# Mutations in a minibinder for a Serratia immunity protein

The target is a contact-dependent growth inhibition system immunity protein from Serratia.

Target sequence: MMQEYPLLDNLMGGYFNQDADLISGSTELEGMIDYYLQGASENLLWGLLEEMNNFQIAHAADLDVAFAERYPSESDVSPVKEFLDIFRQRIKAKLA

Starting binder sequence: MNYSREEALRIARILASLSPEEEARLIELIRERFKDPKIQEVFIFDVQFVIREYRKRRELTPRMIKVIQRLGRYLEEHVGEDIFELLDEL

Modelled complex:
């Protein structure tokens, strides 16, 4: 049985499936996140926090592998924990 | 659902031409058609992305095409409708 992550799937499949240097903390990554957040409802943002937390908990031992298997994209987001931390931080700031 | 480039362009143009009242009506239709609140939210997000990006760029991009194809898949999978059927109700 496969876990469902419809919000995370939508995010990765449509908006973060590009080549980018996400680990350097580049202005392009932060700009991409901020652009995405402009269009996101509060309900969507709360749901994303839930799914990111759940995905990381479910795959704590192999997070990078599990993420790459679910989202085989040209974008390299390794380490995934740092990507999710940055994303969640900015979601929480917007929801505050 | 696989839209041709020409069909995707028509969808983008229709969406980008919506008045605020038509946008609000479309959001109401989306919330009526999809039972899953998470699917409602991502569908609305994808629609608004296409509207915003097409108004800004005035051309169809590969990302817009991917998003438009996903809109079609959500509608087919969860509602059994085509996106043109949904847009015709506006």
């Amino acid at each position: 049985m496969m876990q469902e992550y419809p919000l995370l799937d939508n995010l990765m499949g449509g908006y973060f499936n590009q080549d980018a240097d996400l680990i350097s903390g580049s202005t392009e990554l932060e700009g991409m996140i901020d652009y995405y957040l402009q269009g996101a409802s509060e309900n969507l943002l709360w749901g994303l926090l839930e799914e990111m937390n759940n995905f990381q908990i479910a795959h704590a031992a192999d997070l990078d592998v599990a993420f790459a298997e679910r989202y085989p994209s040209e974008s390299d987001v390794s380490p995934v924990k740092e990507f999710l931390d940055i994303f969640r931080q900015r979601i929480k700031a917007k929801l505050a | 659902m696989n839209y041709s480039r020409e069909e995707a362009l028509r969808i983008a143009r229709i969406l980008a031409s919506l008045s605020p009242e038509e946008e609000a009506r479309l959001i109401e239709l989306i919330r009526e058609r999809f039972k899953d609140p998470k699917i409602q939210e991502v569908f609305i997000f994808d629609v608004q992305f296409v509207i915003r990006e097409y108004r800004k760029r005035r051309e169809l991009t590969p990302r817009m095409i991917k998003v438009i194809q996903r809109l079609g898949r959500y509608l087919e999978e969860h509602v059994g409708e085509d996106i043109f059927e949904l847009l015709d109700e506006l």

Nothing here has been tested at the bench, so every structure and every effect on binding is a model's prediction.

Mutant 1. What does F49M, in the binder's third helix, do relative to the baseline (the best design so far, here the starting one)? Prediction: computed binding goes down. F49 rests against target Y15 and Y35, whereas methionine reaches only Y15. A flexible chain may cover two tyrosines less well than a ring does in this setting. Binder R63 gains contact with target Y15, but the mutation is dropped.

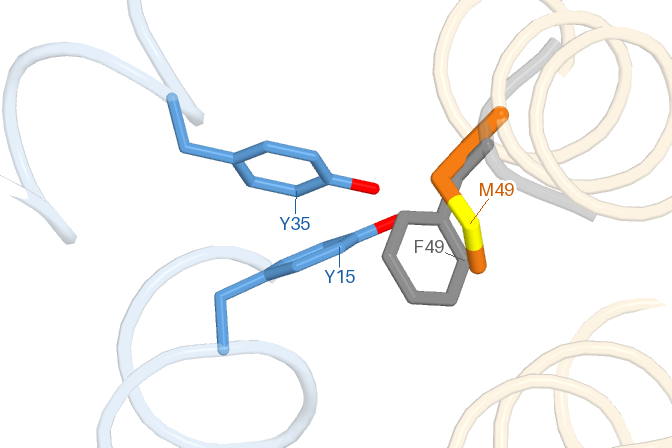
F49M near target Y15 and Y35, with the old side chain in gray, the new one in orange and target residues in blue. In every panel, a dashed line is a polar contact in that particular model; some don't hold up in repeat predictions, and the text doesn't count them.

Mutant 2. How does F45H, one turn earlier in the same helix, compare? Prediction: it ranks about the same. F45 sits among target Y15, Y36, G39, A40 and L44. Histidine keeps all of these but G39 and adds a hydrogen bond to the Y36 backbone, which may offset placing a more polar ring in a largely nonpolar site. The baseline retains F45.

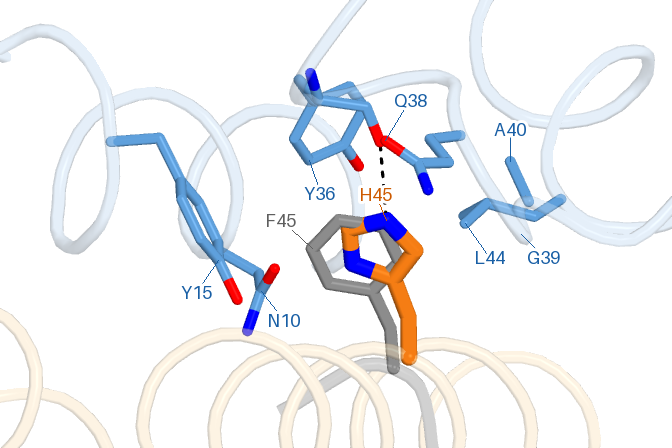
F45H with target Y15, Y36, G39, A40 and L44.

Mutant 3. What happens with F45V? Prediction: the mutant is less likely to bind, by the model. Valine touches target G39 and L44 but loses Y15, Y36 and A40, probably because it is too short to span the site. A salt bridge appears between binder R63 and target D19 without making up the difference.

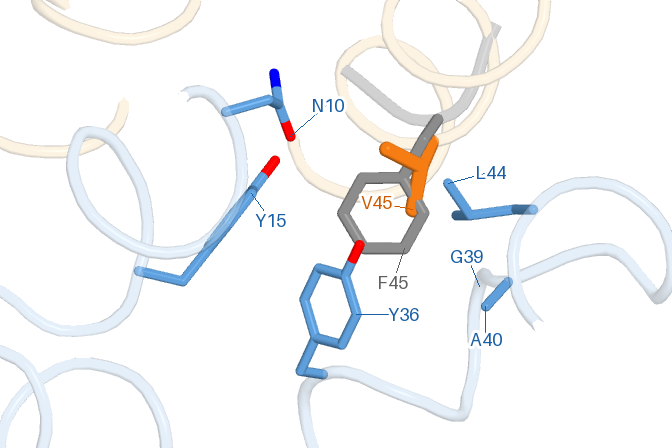
F45V with target Y15, Y36, G39, A40 and L44.

Mutant 4. What is the effect of D46L, also in helix 3? Prediction: it is strongly disfavored by the calculation. D46 hydrogen-bonds to target N10 and Y15. Leucine is similar in size, but its side chain cannot accept such bonds. The model finds no reliable placement for this mutant, so the importance of those bonds is an inference.

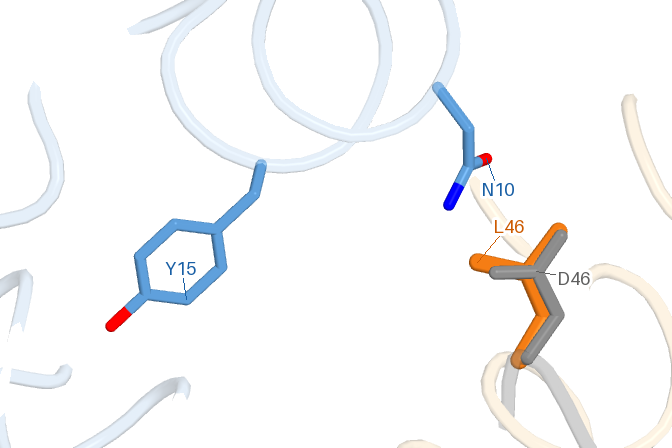
D46L with target N10 and Y15.

Mutant 5. How does K38L, near the start of helix 3, fare? Prediction: computed binding falls sharply. Lysine lies against target P6 and L7 and forms a salt bridge with E51. Leucine keeps only the L7 contact. The position seems to benefit from both reach and positive charge, and leucine gives up both.

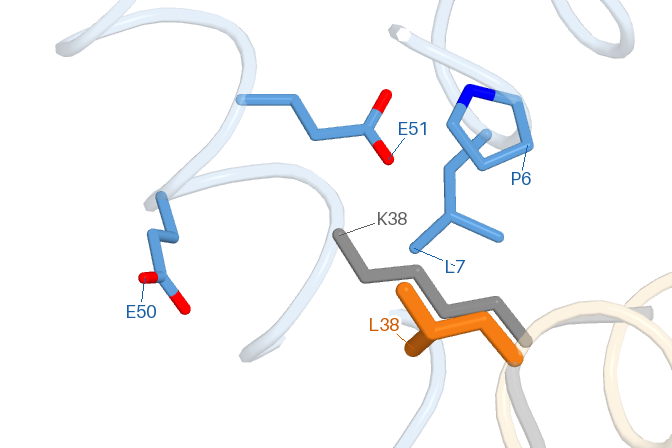
K38L with target P6, L7, E50 and E51.

Mutant 6. What follows from F45L? Prediction: it ranks far worse. Leucine still touches target Y15, Y36, G39 and L44, losing only A40. Elsewhere, binder F49 parts from target Y35 and binder V67 from target Y15. A flat ring at 45 may help seat the surrounding residues, although the contacts do not fully explain why leucine fares worse than the smaller valine.

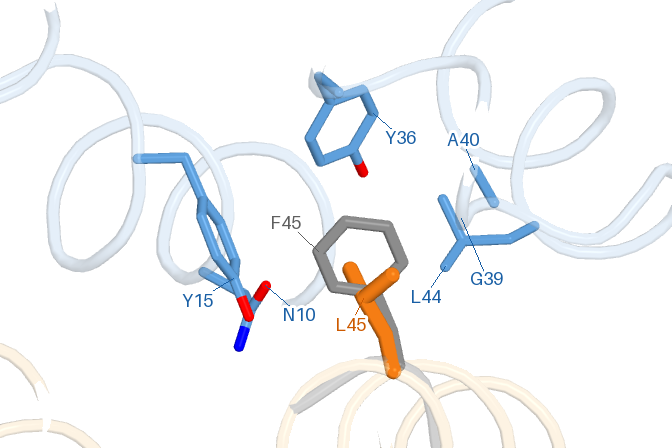
F45L with target Y15, Y36, G39, A40 and L44.

Mutant 7. What does R63Y, in the binder's fourth helix, do? Prediction: it is expected to help. Arginine only grazes target G14 and Y15, while tyrosine settles against L22 and I23, and binder F49 now reaches I23 too. Covering this hydrophobic patch plausibly outweighs the contacts lost between binder V67 and target Y15 and between binder R70 and target N10. R63Y is carried forward into the baseline.

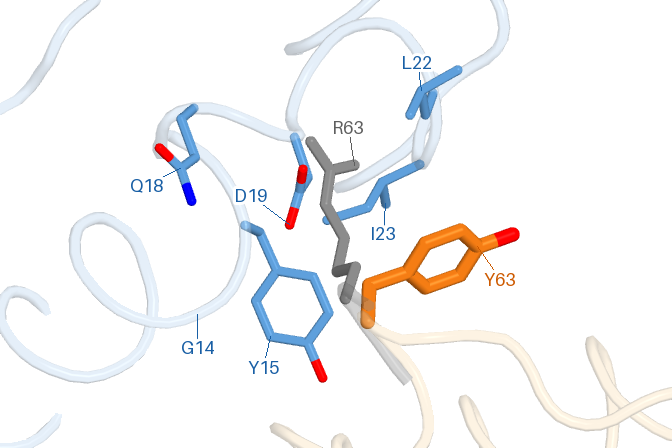
R63Y with target G14, Y15, L22 and I23.

Mutant 8. With Y63 in place, how does F45H compare? Prediction: the calculation disfavors it. Histidine keeps all of phenylalanine's partners and hydrogen-bonds to target Y15 and the Y36 backbone, while binder R52 gains contact with target Q38. These additions do not explain the decline. Burying a polar ring may carry a cost, but the same mutation is neutral on the starting design, so any such cost depends on context. F45 stays.

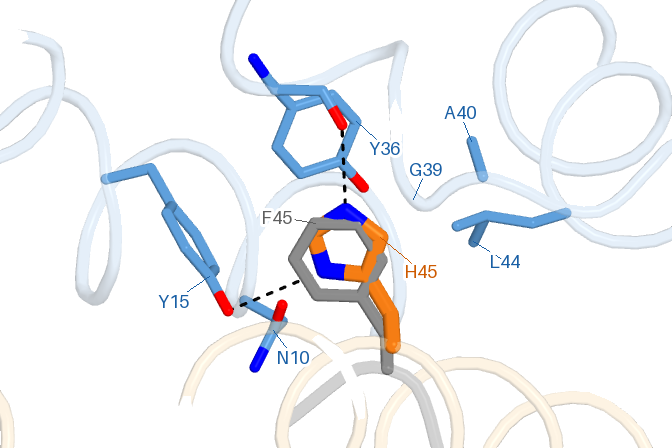
F45H with target Y15, Y36, G39, A40 and L44.

Mutant 9. What results from K38W/F49M? Prediction: the pair ranks worse. Tryptophan keeps target P6 and L7 and adds N43 and G47, but gives up the salt bridges that K38 makes with E50 and E51 in this baseline. Methionine holds target Y15 while losing I23 and Y35. Binder E41 gains a hydrogen bond to target N43, and binder E53 gains packing against target Y35. This mutant alone cannot show which mutation is responsible.

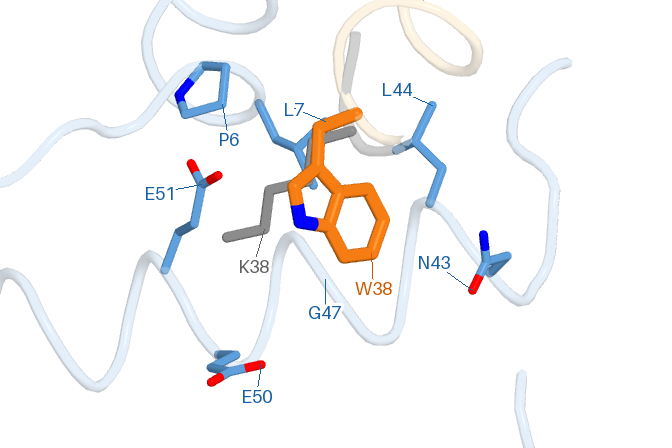
K38W with target P6, L7, N43, G47, E50 and E51.

Mutant 10. What does F49M do by itself on the Y63 baseline? Prediction: computed binding is essentially unchanged. Methionine again keeps only target Y15, giving up I23 and Y35. Those contacts evidently matter little here, perhaps because Y63 supports the same region. This points to K38W, alone or in combination, as the liability in mutant 9. The baseline keeps F49.

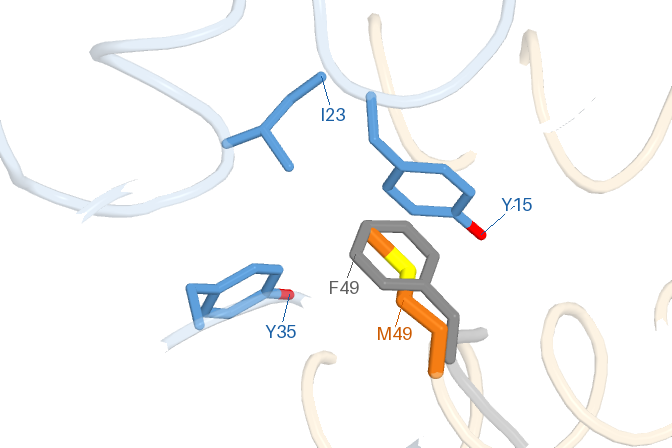
F49M with target Y15, I23 and Y35.

Mutant 11. How does E41M/F49Y, both in helix 3, turn out? Prediction: it is expected to hurt. E41 hydrogen-bonds to target S41 and lies against N43 and L44. Methionine trades that bond for contact with L7. Tyrosine at 49 keeps target Y15 and Y35 but loses I23, and brings a hydroxyl to a previously nonpolar side chain. The two effects are not separated here.

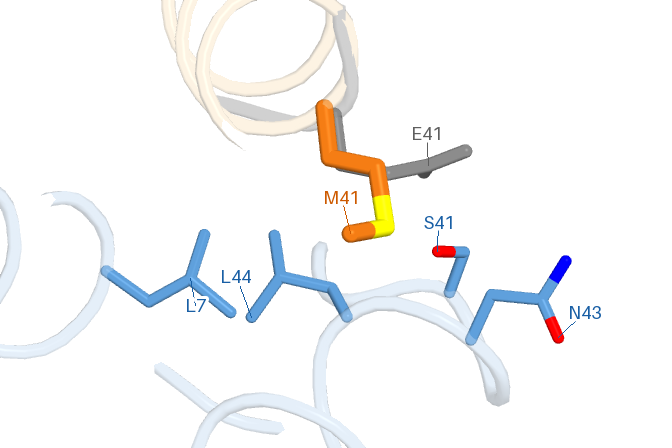
E41M with target L7, S41, N43 and L44.

Mutant 12. What is the outcome of K38W/E41Y? Prediction: the model makes this mutant much less likely to bind. Tryptophan touches target L7 and G47, losing P6 and the salt bridges to E50 and E51. Tyrosine keeps target N43 and L44 but not the hydrogen bond to S41. Two bulky rings a turn apart may fit poorly, and the positive charge at 38 is gone, though neither mutation can be singled out.

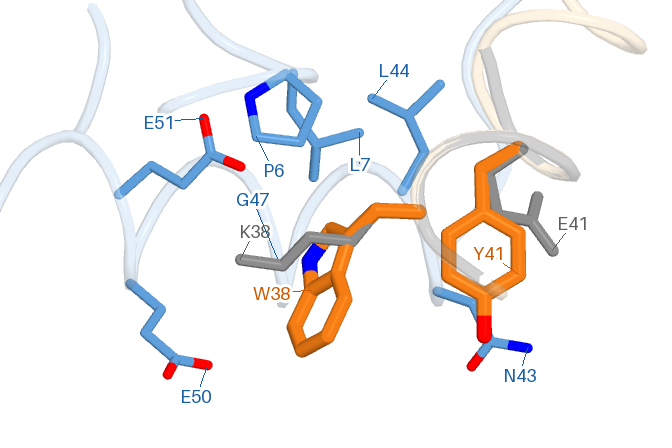
K38W/E41Y with target P6, L7, N43, L44, G47, E50 and E51.

Mutant 13. What about K38I/V42Y? Prediction: it ranks far worse. No trustworthy bound structure emerges, so only the original contacts offer clues. Isoleucine removes the charge facing target E50 and E51, while tyrosine puts a large ring where the compact V42 meets target L7 and N10. Lost attraction, crowding or both could be the cause.

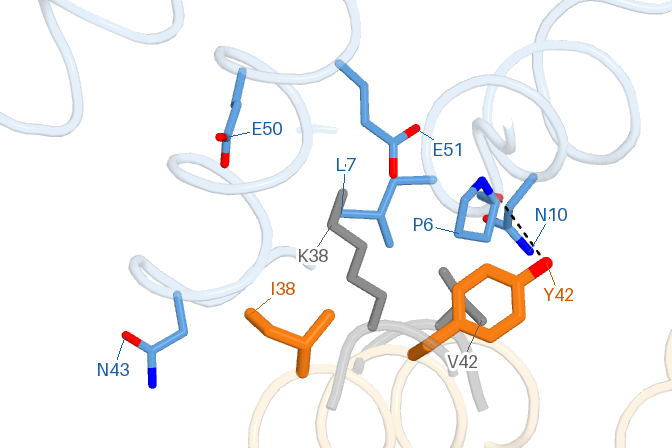
K38I/V42Y with target P6, L7, N10, E50 and E51.

Mutant 14. How does E41M perform alone? Prediction: it neither helps nor hurts appreciably. Methionine keeps target N43 and L44, and its new contact with L7 may compensate for the lost hydrogen bond to S41. That makes F49Y, or its pairing with E41M, the likelier source of the decline in mutant 11. E41 remains in the baseline.

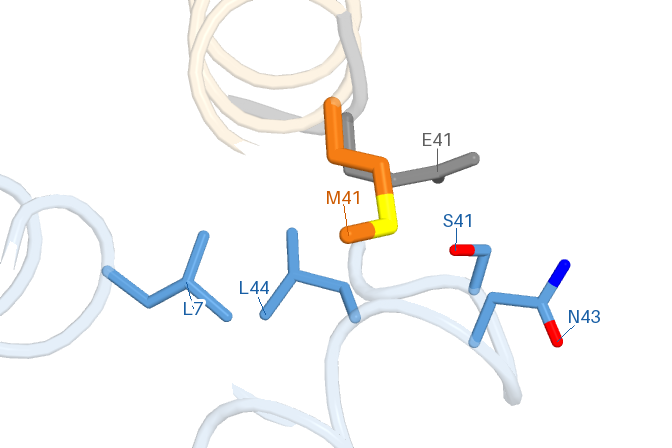
E41M with target L7, S41, N43 and L44.

Mutant 15. What does K38E do? Prediction: computed binding drops steeply. Glutamate keeps target P6 but loses L7 and both salt bridges, and it places a negative charge close to target E51. Repulsion is a likely contributor, consistent with the poor showing of every mutant so far that removes the positive charge here.

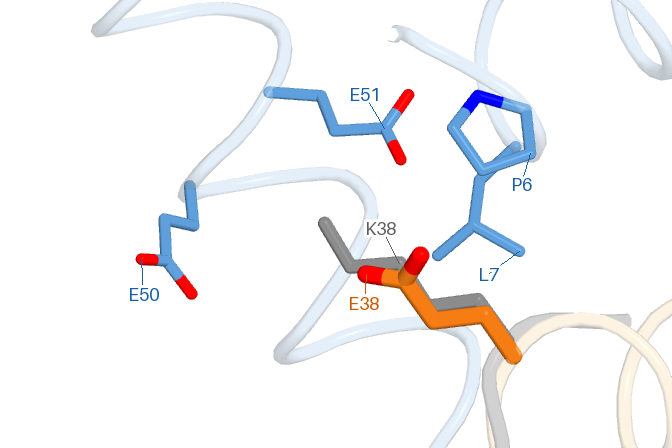
K38E with target P6, L7, E50 and E51.

Mutant 16. How does K38R/R52E, at opposite ends of helix 3, compare? Prediction: the calculation favors it. Arginine keeps target P6 and L7 and remains positive, although it forms no steady salt bridge with E50 or E51. R52 only brushes target Y35 and G39, and E52 has no lasting target contact. Elsewhere, binder Y63 gains target D19, and binder R70 recovers its packing on target N10 and its hydrogen bond to that residue's backbone. The gain may come from this resettling of helix 4, but neither mutation can be credited alone. Both join the baseline.

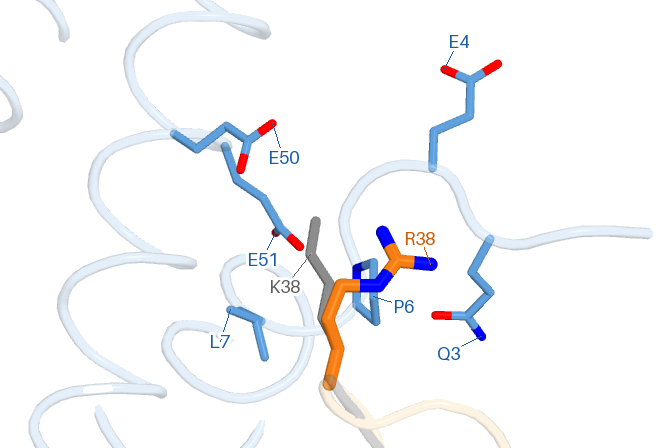
K38R with target P6, L7, E50 and E51.

Mutant 17. What does F49M/H78R do to this baseline? Prediction: it is expected to hurt substantially. Methionine keeps target Y15 and loses I23 and Y35. At 78, in helix 4, histidine has no steady partner and arginine merely skims target E4. Binder Y63 loses target D19, and binder R70 loses its hold on target N10, undoing the contacts gained in mutant 16. F49M has been both neutral and harmful on earlier baselines, so the blame cannot be assigned, and neither mutation is kept.

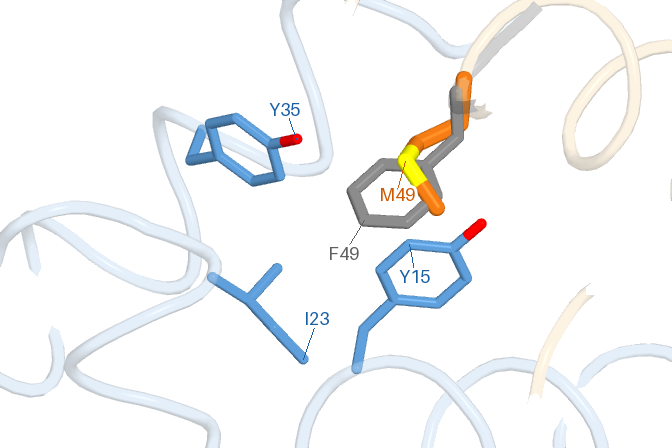
F49M with target Y15, I23 and Y35.

The best design overall is mutant 16, which carries K38R/R52E/R63Y. It ranks better than the starting design, and the model is confident in its interface.

Final binder sequence: MNYSREEALRIARILASLSPEEEARLIELIRERFKDPRIQEVFIFDVQFVIEEYRKRRELTPYMIKVIQRLGRYLEEHVGEDIFELLDEL

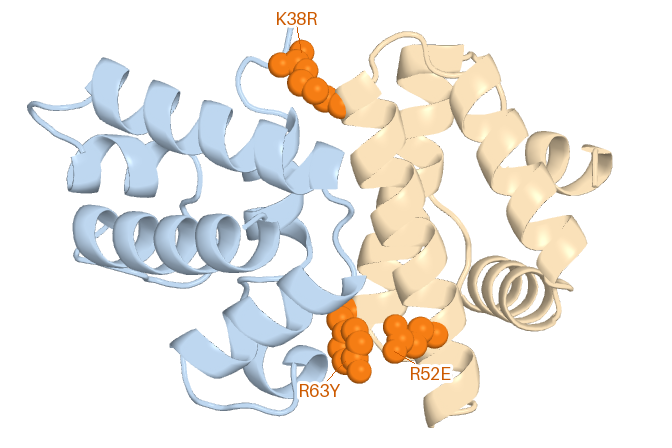
The whole final complex, with the target in pale blue, the binder in pale orange and the side chains that differ from the start as orange spheres.

The predictions favor an interface centered on binder helix 3. Position 45 does best with phenylalanine among target Y15, Y36, G39, A40 and L44. Valine and leucine are disfavored there, and histidine at best breaks even. Beside it, position 46 favors aspartate, which hydrogen-bonds to target N10 and Y15. Position 38 favors a long, positive side chain lying along target P6 and L7 near the acidic E50 and E51, though a fixed salt bridge does not appear necessary. Phenylalanine is the most dependable choice at 49, against target Y15, I23 and Y35, while position 41 tolerates either glutamate or methionine.

On helix 4, the calculations favor tyrosine at 63, which meets target D19 and I23 in the final design. That design also has hydrogen bonds from binder R70 and Y74 to target N10, from binder K66 to the target G13 backbone and, on helix 3, from binder E53 to target Y35, none of them probed by mutating these positions.

The predictions advise against a neutral or negative residue at 38, an aliphatic one at 45 and leucine at 46. Tyrosine at 41, 42 or 49 and arginine at 78 are suspect, but appear only in double mutants. Extra contacts alone do not ensure better computed binding, and a mutation tolerated on one baseline may be disfavored on another.